# Fitting a nanobody to the helices of a MOR1-like protein

A protein surface that mixes charged, polar and greasy side chains poses an awkward problem. A binder has to cover the hydrocarbon without stranding the polar groups beside it, which give up their water when an interface closes. The target here, the MOR1-like protein from fabids (possibly a single domain of it), presented such a surface: mostly helical, with lysines and amides among its nonpolar residues and aspartates on a nearby loop.

The binder was a nanobody of 118 residues. All the structures and outcomes below were computed, and none was measured in the laboratory.

Target sequence: MPRVLAGTNGPTDWNEALDIISFGSPEQSVEGMKVVCHELTQATNDPEGSAMDELIKDADRLVSCLANKVAKTFDFSLTGASSRSCKYVLNTLMQTFQNKRLAYAVKESTLDSLIIELLMWLLDERVPHMDDGSQLLKALNVLMLKILDNADRTSSFVVLINLLRPLDP

Starting nanobody: QVQLQESGGGLVQAGGSLRLSCAASGTISSLNEMGWYRQAPGKEREFVATITFFGLSDYADSVKGRFTISRDNAKNTVYLQMNSLKPEDTAVYYCAVLSPRSPDDDYWGQGTQVTVSS

A model of the two together, with the target as the first chain:
Amino acid sequence: MPRVLAGTNGPTDWNEALDIISFGSPEQSVEGMKVVCHELTQATNDPEGSAMDELIKDADRLVSCLANKVAKTFDFSLTGASSRSCKYVLNTLMQTFQNKRLAYAVKESTLDSLIIELLMWLLDERVPHMDDGSQLLKALNVLMLKILDNADRTSSFVVLINLLRPLDP
Amino acid sequence: QVQLQESGGGLVQAGGSLRLSCAASGTISSLNEMGWYRQAPGKEREFVATITFFGLSDYADSVKGRFTISRDNAKNTVYLQMNSLKPEDTAVYYCAVLSPRSPDDDYWGQGTQVTVSS
Repeated sequence: MPRVLAGTNGPTDWNEALDIISFGSPEQSVEGMKVVCHELTQATNDPEGSAMDELIKDADRLVSCLANKVAKTFDFSLTGASSRSCKYVLNTLMQTFQNKRLAYAVKESTLDSLIIELLMWLLDERVPHMDDGSQLLKALNVLMLKILDNADRTSSFVVLINLLRPLDP
Repeated sequence: QVQLQESGGGLVQAGGSLRLSCAASGTISSLNEMGWYRQAPGKEREFVATITFFGLSDYADSVKGRFTISRDNAKNTVYLQMNSLKPEDTAVYYCAVLSPRSPDDDYWGQGTQVTVSS
């Protein structure tokens, strides 16, 4: 993504970042995702320090927050707007699930909601026609594979089995 | 510390193609984007293209459709395929490894000259 040369803006700590991701517009949430990516970098560089342990405790809230933002960013881009926020939320999720300790800490119910959401967009025939739609499809695919590779194996298996069963009321 | 070495620049006629490469030595986090910027004489450095570790790319409007950025994570190398070159593309092209948040933590190469003759 293009480097912003203006002064620093947006949230300054983790809780502010998650708040703006949860409640901000798709465009505003990008600033929160930058803070999340920064914190992931710091924790990854010191994997035995307390920073990673604190992130793991909050892994489910982070992923729930990002998962809910997926639909909002895609809906925004479907109006004809830029796909920039779509790319950011997918990239932030990929960064999160790249870390096996963090991915393993995500609850089954959160994985279920996220996987269903991603699959819906992957199969949505409008996505190829969005701004940079082919990149978005590749990102959805990569993210899905990353989740299945690194999340809790038992939870992932249960989610996949449930997707193969007929839907009942 | 990260050190960047660009290669592949040169002189080419309008309509031609060049492929730039940039190898990074040292450790690059999967959270770093890599990219290309350019600076023509007397002008400010301008954005050309970026790519994330996972392959999500973005381009300046002036190069979209003509330039393609790609990345080889195993080699810590980023590439810029430049097609349909125009005299306006003449510049020094800089490789960058971008911090997720702070430009003060970015790493830059020394640059490689691209000259497009009419």

Residues are numbered sequentially along each chain, not by an antibody scheme. A script chose the mutations, and each design was built on and compared with the best one so far, called the template.

## 1. Leu31Glu

Leu31Glu, in the nanobody's CDR1 loop, was predicted to improve binding. The leucine had rested against the target's Leu40, Thr41 and Gln95. Glutamate kept the Thr41 contact and both packed against and hydrogen-bonded to His38, which suggests that this spot suited a side chain with a polar tip. In CDR2, binder Thr52 also gained a hydrogen bond to target Asn91, and binder Leu56 a contact with Gln135. This design became the template.

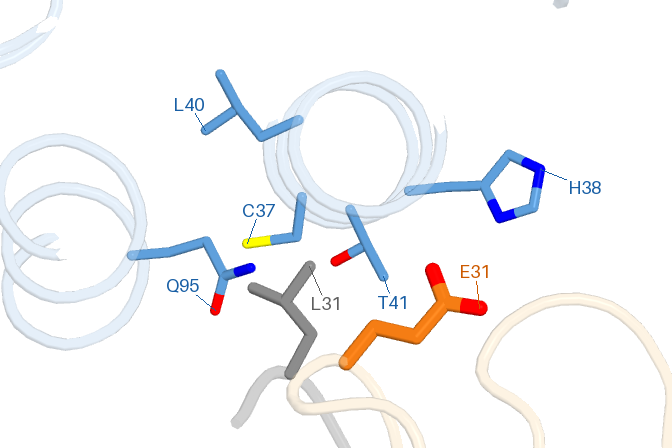
Leu31Glu, with the old side chain in gray, the new one in orange, and target residues including His38, Thr41 and Gln95 in blue. Here and below, any dashes link polar atoms that lie close in one sampled model; the text counts only contacts that most of the models share.

## 2. Glu33Asp

With Glu33Asp in CDR1, the nanobody was expected to be a much weaker binder. In the template, Glu33 hydrogen-bonded to the target's Tyr88. Aspartate carries the same charge but is one carbon shorter, and it only grazed that tyrosine, so reach was the likely problem. Binder Leu56 also lost touch with target Ala139, and a new salt bridge from binder Arg101 to target Glu39 did not compensate.

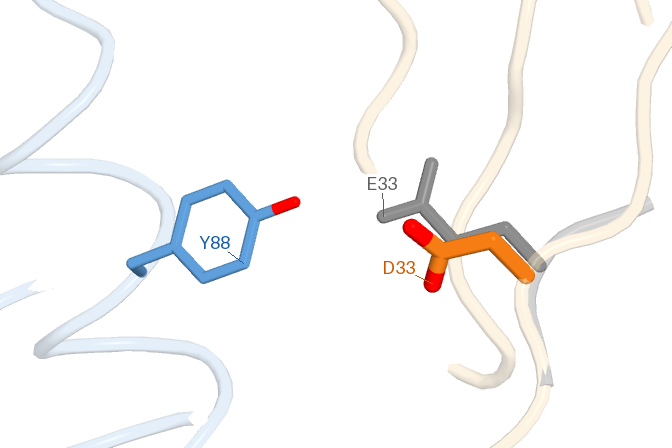
Glu33Asp beside the target's Tyr88.

## 3. Ser57Asn and Ser99Gln

Pairing Ser57Asn in CDR2 with Ser99Gln in CDR3 left predicted binding about the same. Asn57 reproduced the serine's hydrogen bonds to the target's Lys87 and Gln135, including those involving backbone, which depend less on side-chain identity. Gln99 lost the backbone hydrogen bond to target Arg3 and found no lasting replacement. Neither mutation was kept.

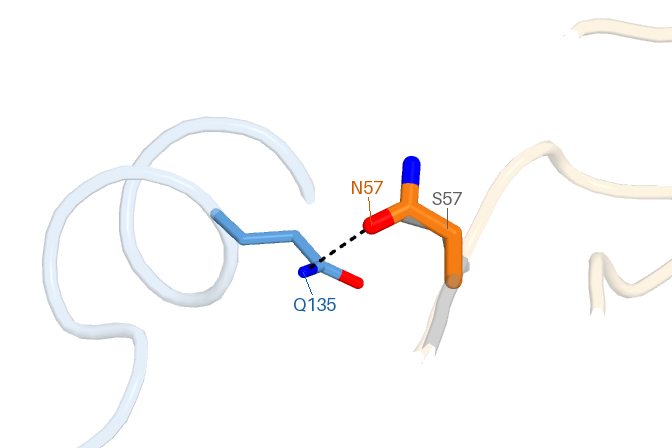
Ser57Asn and the target's Gln135.

## 4. Phe54Asn

Phe54Asn, in CDR2, made no appreciable difference to predicted binding. The phenyl ring had lain across the target's Met94, Gln95, Gln98 and Lys146. The smaller asparagine kept the Met94 contact and hydrogen-bonded to Asn91 and Gln95. Elsewhere, binder Ser30 gained a hydrogen bond to target Thr41, while binder Leu56 left Ala139. The new polar contacts plausibly balanced the lost packing, and the template retained Phe54.

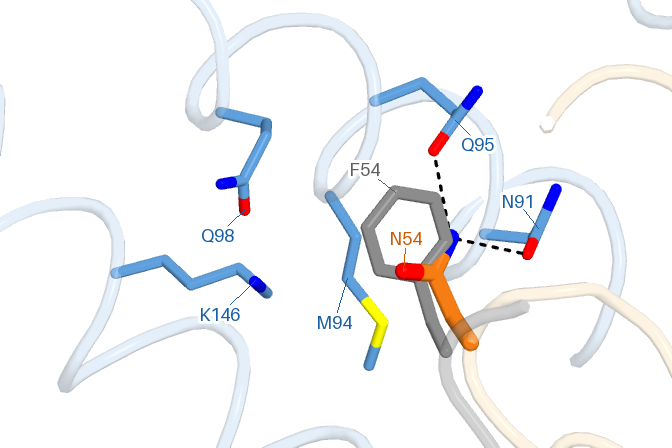
Phe54Asn among the target's Asn91, Met94, Gln95, Gln98 and Lys146.

## 5. Asp58Glu and Ser99Asn

The design combining Asp58Glu in CDR2 and Ser99Asn in CDR3 was expected to be a stronger binder. Like the aspartate, Glu58 formed a salt bridge with the target's Lys87 and sat near the like-charged Asp132, but its longer chain also packed against the lysine. Asn99 preserved the backbone hydrogen bond to target Arg3, and binder Pro103 gained contact with that arginine. The added packing may have helped, though neither mutation was tested alone. Both entered the template.

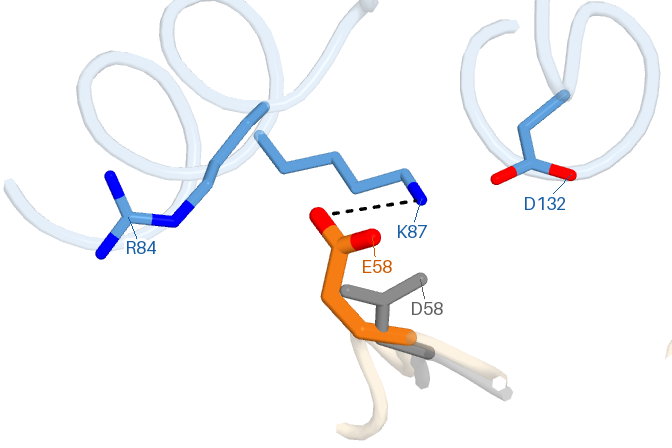
Asp58Glu with the target's Arg84, Lys87 and Asp132.

## 6. Arg101Met

Predicted binding was essentially unchanged by Arg101Met in CDR3. Arginine had leaned on the target's Lys34, Val35 and His38, and methionine held on to the last two. A neutral, flexible chain serving equally well suggested that the positive charge contributed little here. The template stayed as it was.

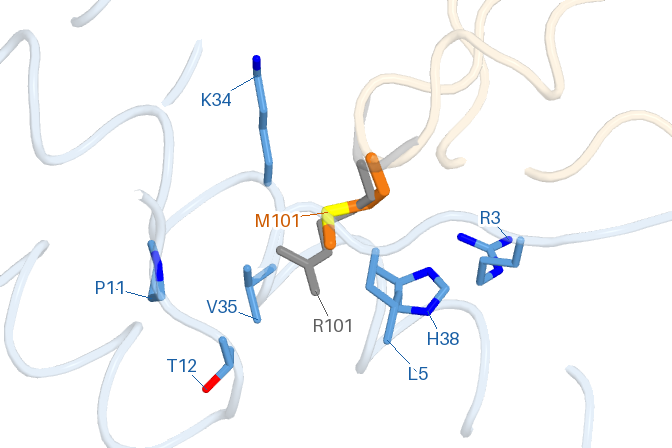
Arg101Met near the target's Lys34, Val35 and His38.

## 7. Leu56Phe

Leu56Phe, in CDR2, was predicted to impair binding severely. Leucine had nestled against the target's Lys87, Asn91 and Gln135. Phenylalanine gave up Gln135 but reached Leu90, Met94 and Ala139, while binder Leu98 lost its contact with target Arg3. Those hydrophobic additions look attractive, so the contacts alone do not explain the drop. The bulkier ring may have disturbed how the nanobody sat.

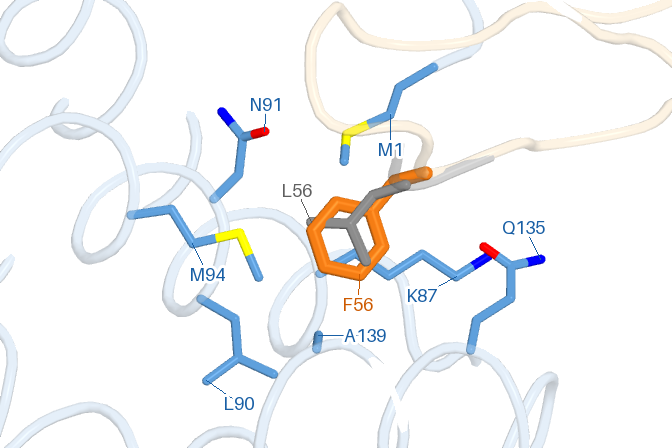
Leu56Phe with target residues including Lys87, Leu90, Asn91, Met94, Gln135 and Ala139.

## 8. Arg101Tyr

Arg101Tyr, in CDR3, was predicted to improve binding greatly. Tyrosine packed against the target's Val35 and His38 and dropped the arginine's contact with Lys34. Methionine had touched the same residues with no benefit, so the list of partners cannot account for the gain. Perhaps a flat, rigid ring with a polar tip fitted this surface better than either flexible chain. Tyr101 was carried forward in the new template.

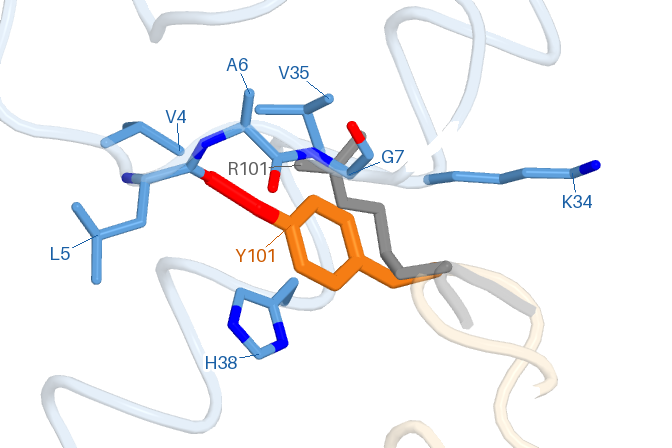
Arg101Tyr with nearby target residues, including Lys34, Val35 and His38.

## 9. Pro100Val and Tyr101Phe

Two neighboring CDR3 mutations, Pro100Val and Tyr101Phe, gave what was expected to be a far weaker binder. Val100 still touched the target's Lys34, and Phe101 still touched Val35 and His38, although binder Glu31 stopped packing against His38. Such similar contacts explain little. Losing proline's backbone constraint, tyrosine's hydroxyl or both could have been responsible.

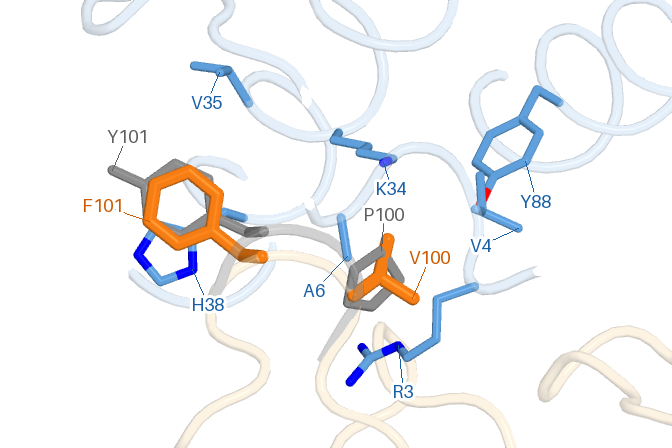
Pro100Val and Tyr101Phe with target residues including Lys34, Val35, His38 and Tyr88.

## 10. Phe53Ser and Pro100Glu

Together, Phe53Ser in CDR2 and Pro100Glu in CDR3 were predicted to impair binding. Phe53 had only brushed the target's Gln98, and serine made no persistent contact. Glu100 kept the packing against target Lys34, added a salt bridge to it and hydrogen-bonded to Tyr88. However, binder Glu33 lost its own bond to Tyr88. The two glutamates may have competed for that partner, but the loss of the proline or of the Phe53 ring could also have mattered.

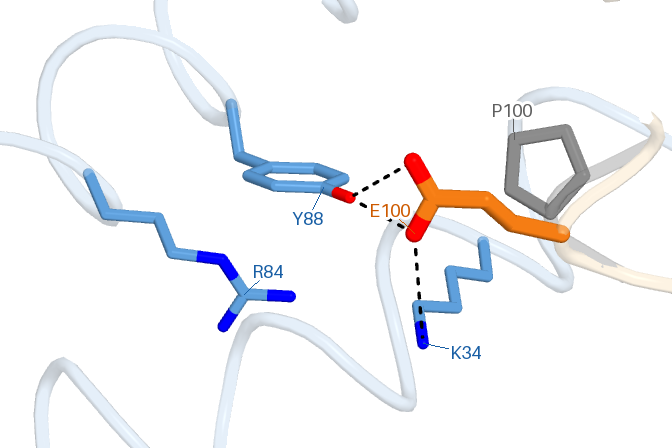
Pro100Glu near the target's Lys34, Arg84 and Tyr88.

## 11. Ser30Gln and Tyr101Val

A nanobody carrying Ser30Gln in CDR1 and Tyr101Val in CDR3 was expected to be a weaker binder. Serine's hydrogen bond to the target's Gln95 gave way to glancing contacts with Gln95 and Gln98. Valine still met target Val35 and His38, though with a smaller side chain, and binder Leu56 lost Ala139. Either mutation could have caused the decline.

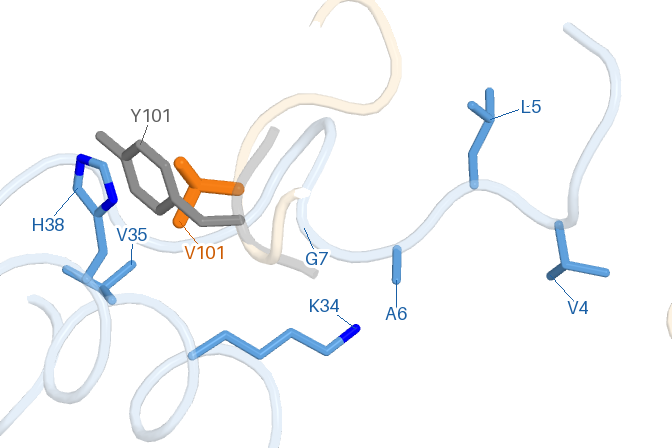
Tyr101Val with target residues including Lys34, Val35 and His38.

## 12. Phe54Ile and Leu56His

Phe54Ile and Leu56His, both in CDR2, were predicted to impair binding sharply. In the template, Phe54 covered the target's Met94, Gln95, Gln98 and Lys146, while Leu56 met Lys87, Asn91 and Ala139. The variant could not be placed reliably on the target, so its contacts are unknown. Reshaping two adjacent packing sites at once may have unseated the loop.

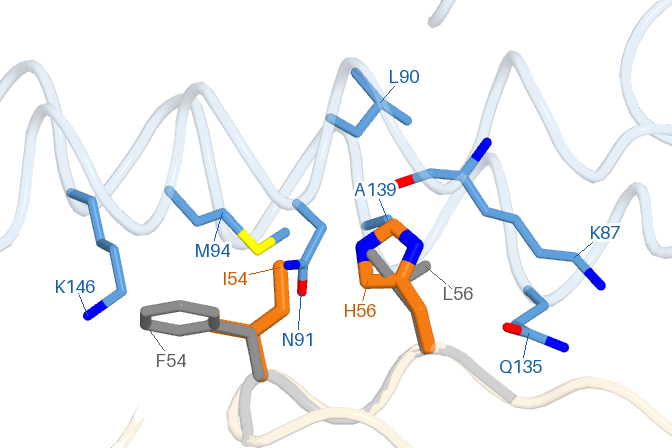
Phe54Ile and Leu56His laid onto the template's pose, with target residues including Lys87, Asn91, Met94 and Lys146.

## 13. Phe54Leu

On its own, Phe54Leu in CDR2 yielded a design expected to be a much weaker binder. Leucine kept the target's Met94 but exchanged Gln95, Gln98 and Lys146 for the nonpolar Leu90, Ala139 and Val142. Binder Leu56 also lost contact with target Asn91. Since both phenylalanine and asparagine had engaged Gln95, staying on that part of the site may have mattered more than finding hydrophobic partners.

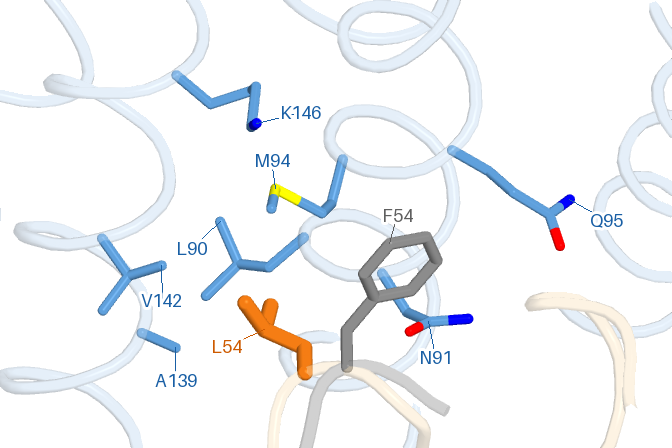
Phe54Leu with target residues including Leu90, Met94, Gln95, Ala139 and Val142.

## 14. Phe54Tyr

Adding a hydroxyl to the same CDR2 ring, through Phe54Tyr, was predicted to impair binding. Tyrosine retained the target's Met94, Gln95 and Lys146, lost Gln98 and made no new hydrogen bond. Unlike asparagine, it apparently introduced a polar group without finding it a partner. Phe54 remained in the template.

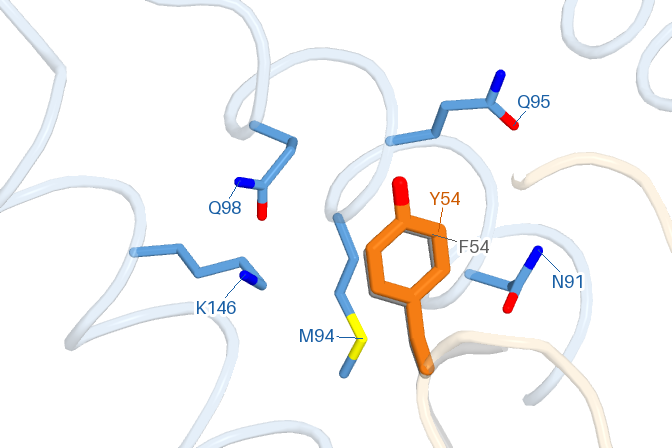
Phe54Tyr against the target's Asn91, Met94, Gln95, Gln98 and Lys146.

## 15. Glu31Asp

The Glu31Asp design, altered in CDR1, was expected to be a weaker binder. Aspartate touched the target's Cys37 and Thr41 but lost both the packing and the hydrogen bond that glutamate had made with His38. The charge was identical, so glutamate's advantage probably lay in carrying a polar group far enough to meet the histidine.

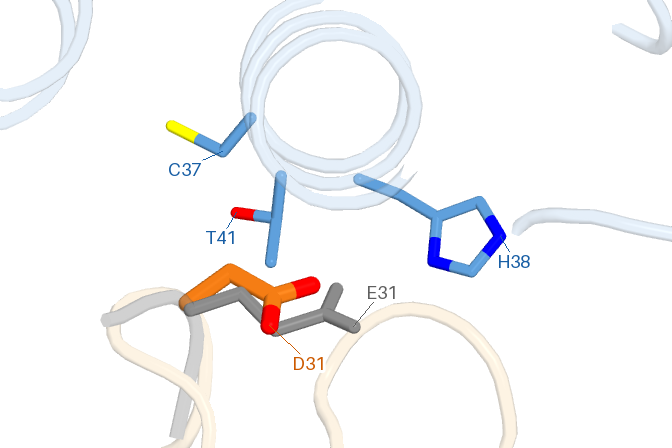
Glu31Asp with the target's Cys37, His38 and Thr41.

## 16. Phe53Tyr

Phe53Tyr, in CDR2, had no clear effect on predicted binding. Both rings merely skimmed the target's Gln98, so the extra hydroxyl presumably had little to gain or disturb at this edge of the interface. The mutation was not adopted.

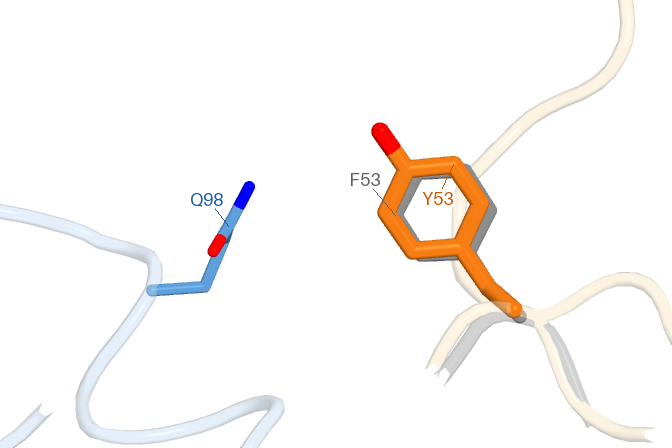
Phe53Tyr beside the target's Gln98.

## The final design

The best overall was design 8, which carried Leu31Glu, Asp58Glu, Ser99Asn and Arg101Tyr. It was expected to be a much stronger binder than the starting nanobody, and its interface was modelled with confidence.

Final nanobody: QVQLQESGGGLVQAGGSLRLSCAASGTISSENEMGWYRQAPGKEREFVATITFFGLSEYADSVKGRFTISRDNAKNTVYLQMNSLKPEDTAVYYCAVLNPYSPDDDYWGQGTQVTVSS

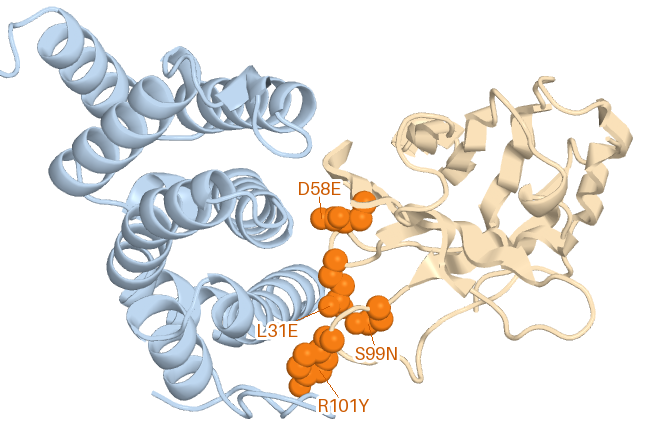
The whole final complex, with the target in pale blue, the nanobody in pale orange and the side chains that differ from the start as orange spheres.

## What this target wants from a binder

In CDR1, the predictions favor long acidic side chains: Glu31 reaching the target's His38 and Glu33 reaching Tyr88. Aspartate is best avoided at both. Binder Ser30 adds a hydrogen bond to target Gln95.

In CDR2, they favor Phe54 across the target's Met94 and its polar neighbors, with asparagine a comparable option on an earlier template. Leucine and tyrosine are poorer choices there. Position 56 prefers leucine to a bulky phenyl ring, whereas position 53 accepts either phenylalanine or tyrosine. Binder Thr52 hydrogen-bonds to target Asn91, and Ser57 to Lys87 and Gln135. Charge pairing comes from binder Glu58 with target Lys87, and from framework Lys64 with target Asp131 and Asp132. Glu58 was favored only in combination with Asn99.

In CDR3, the predictions favor Tyr101 against the target's Val35 and His38. Pro100, next to target Lys34, is safest left alone, although it was only ever replaced alongside another mutation. Throughout, the modelled interface rewards the right length and shape, and extra hydrophobic contacts or salt bridges are not worth assuming helpful when they displace existing interactions.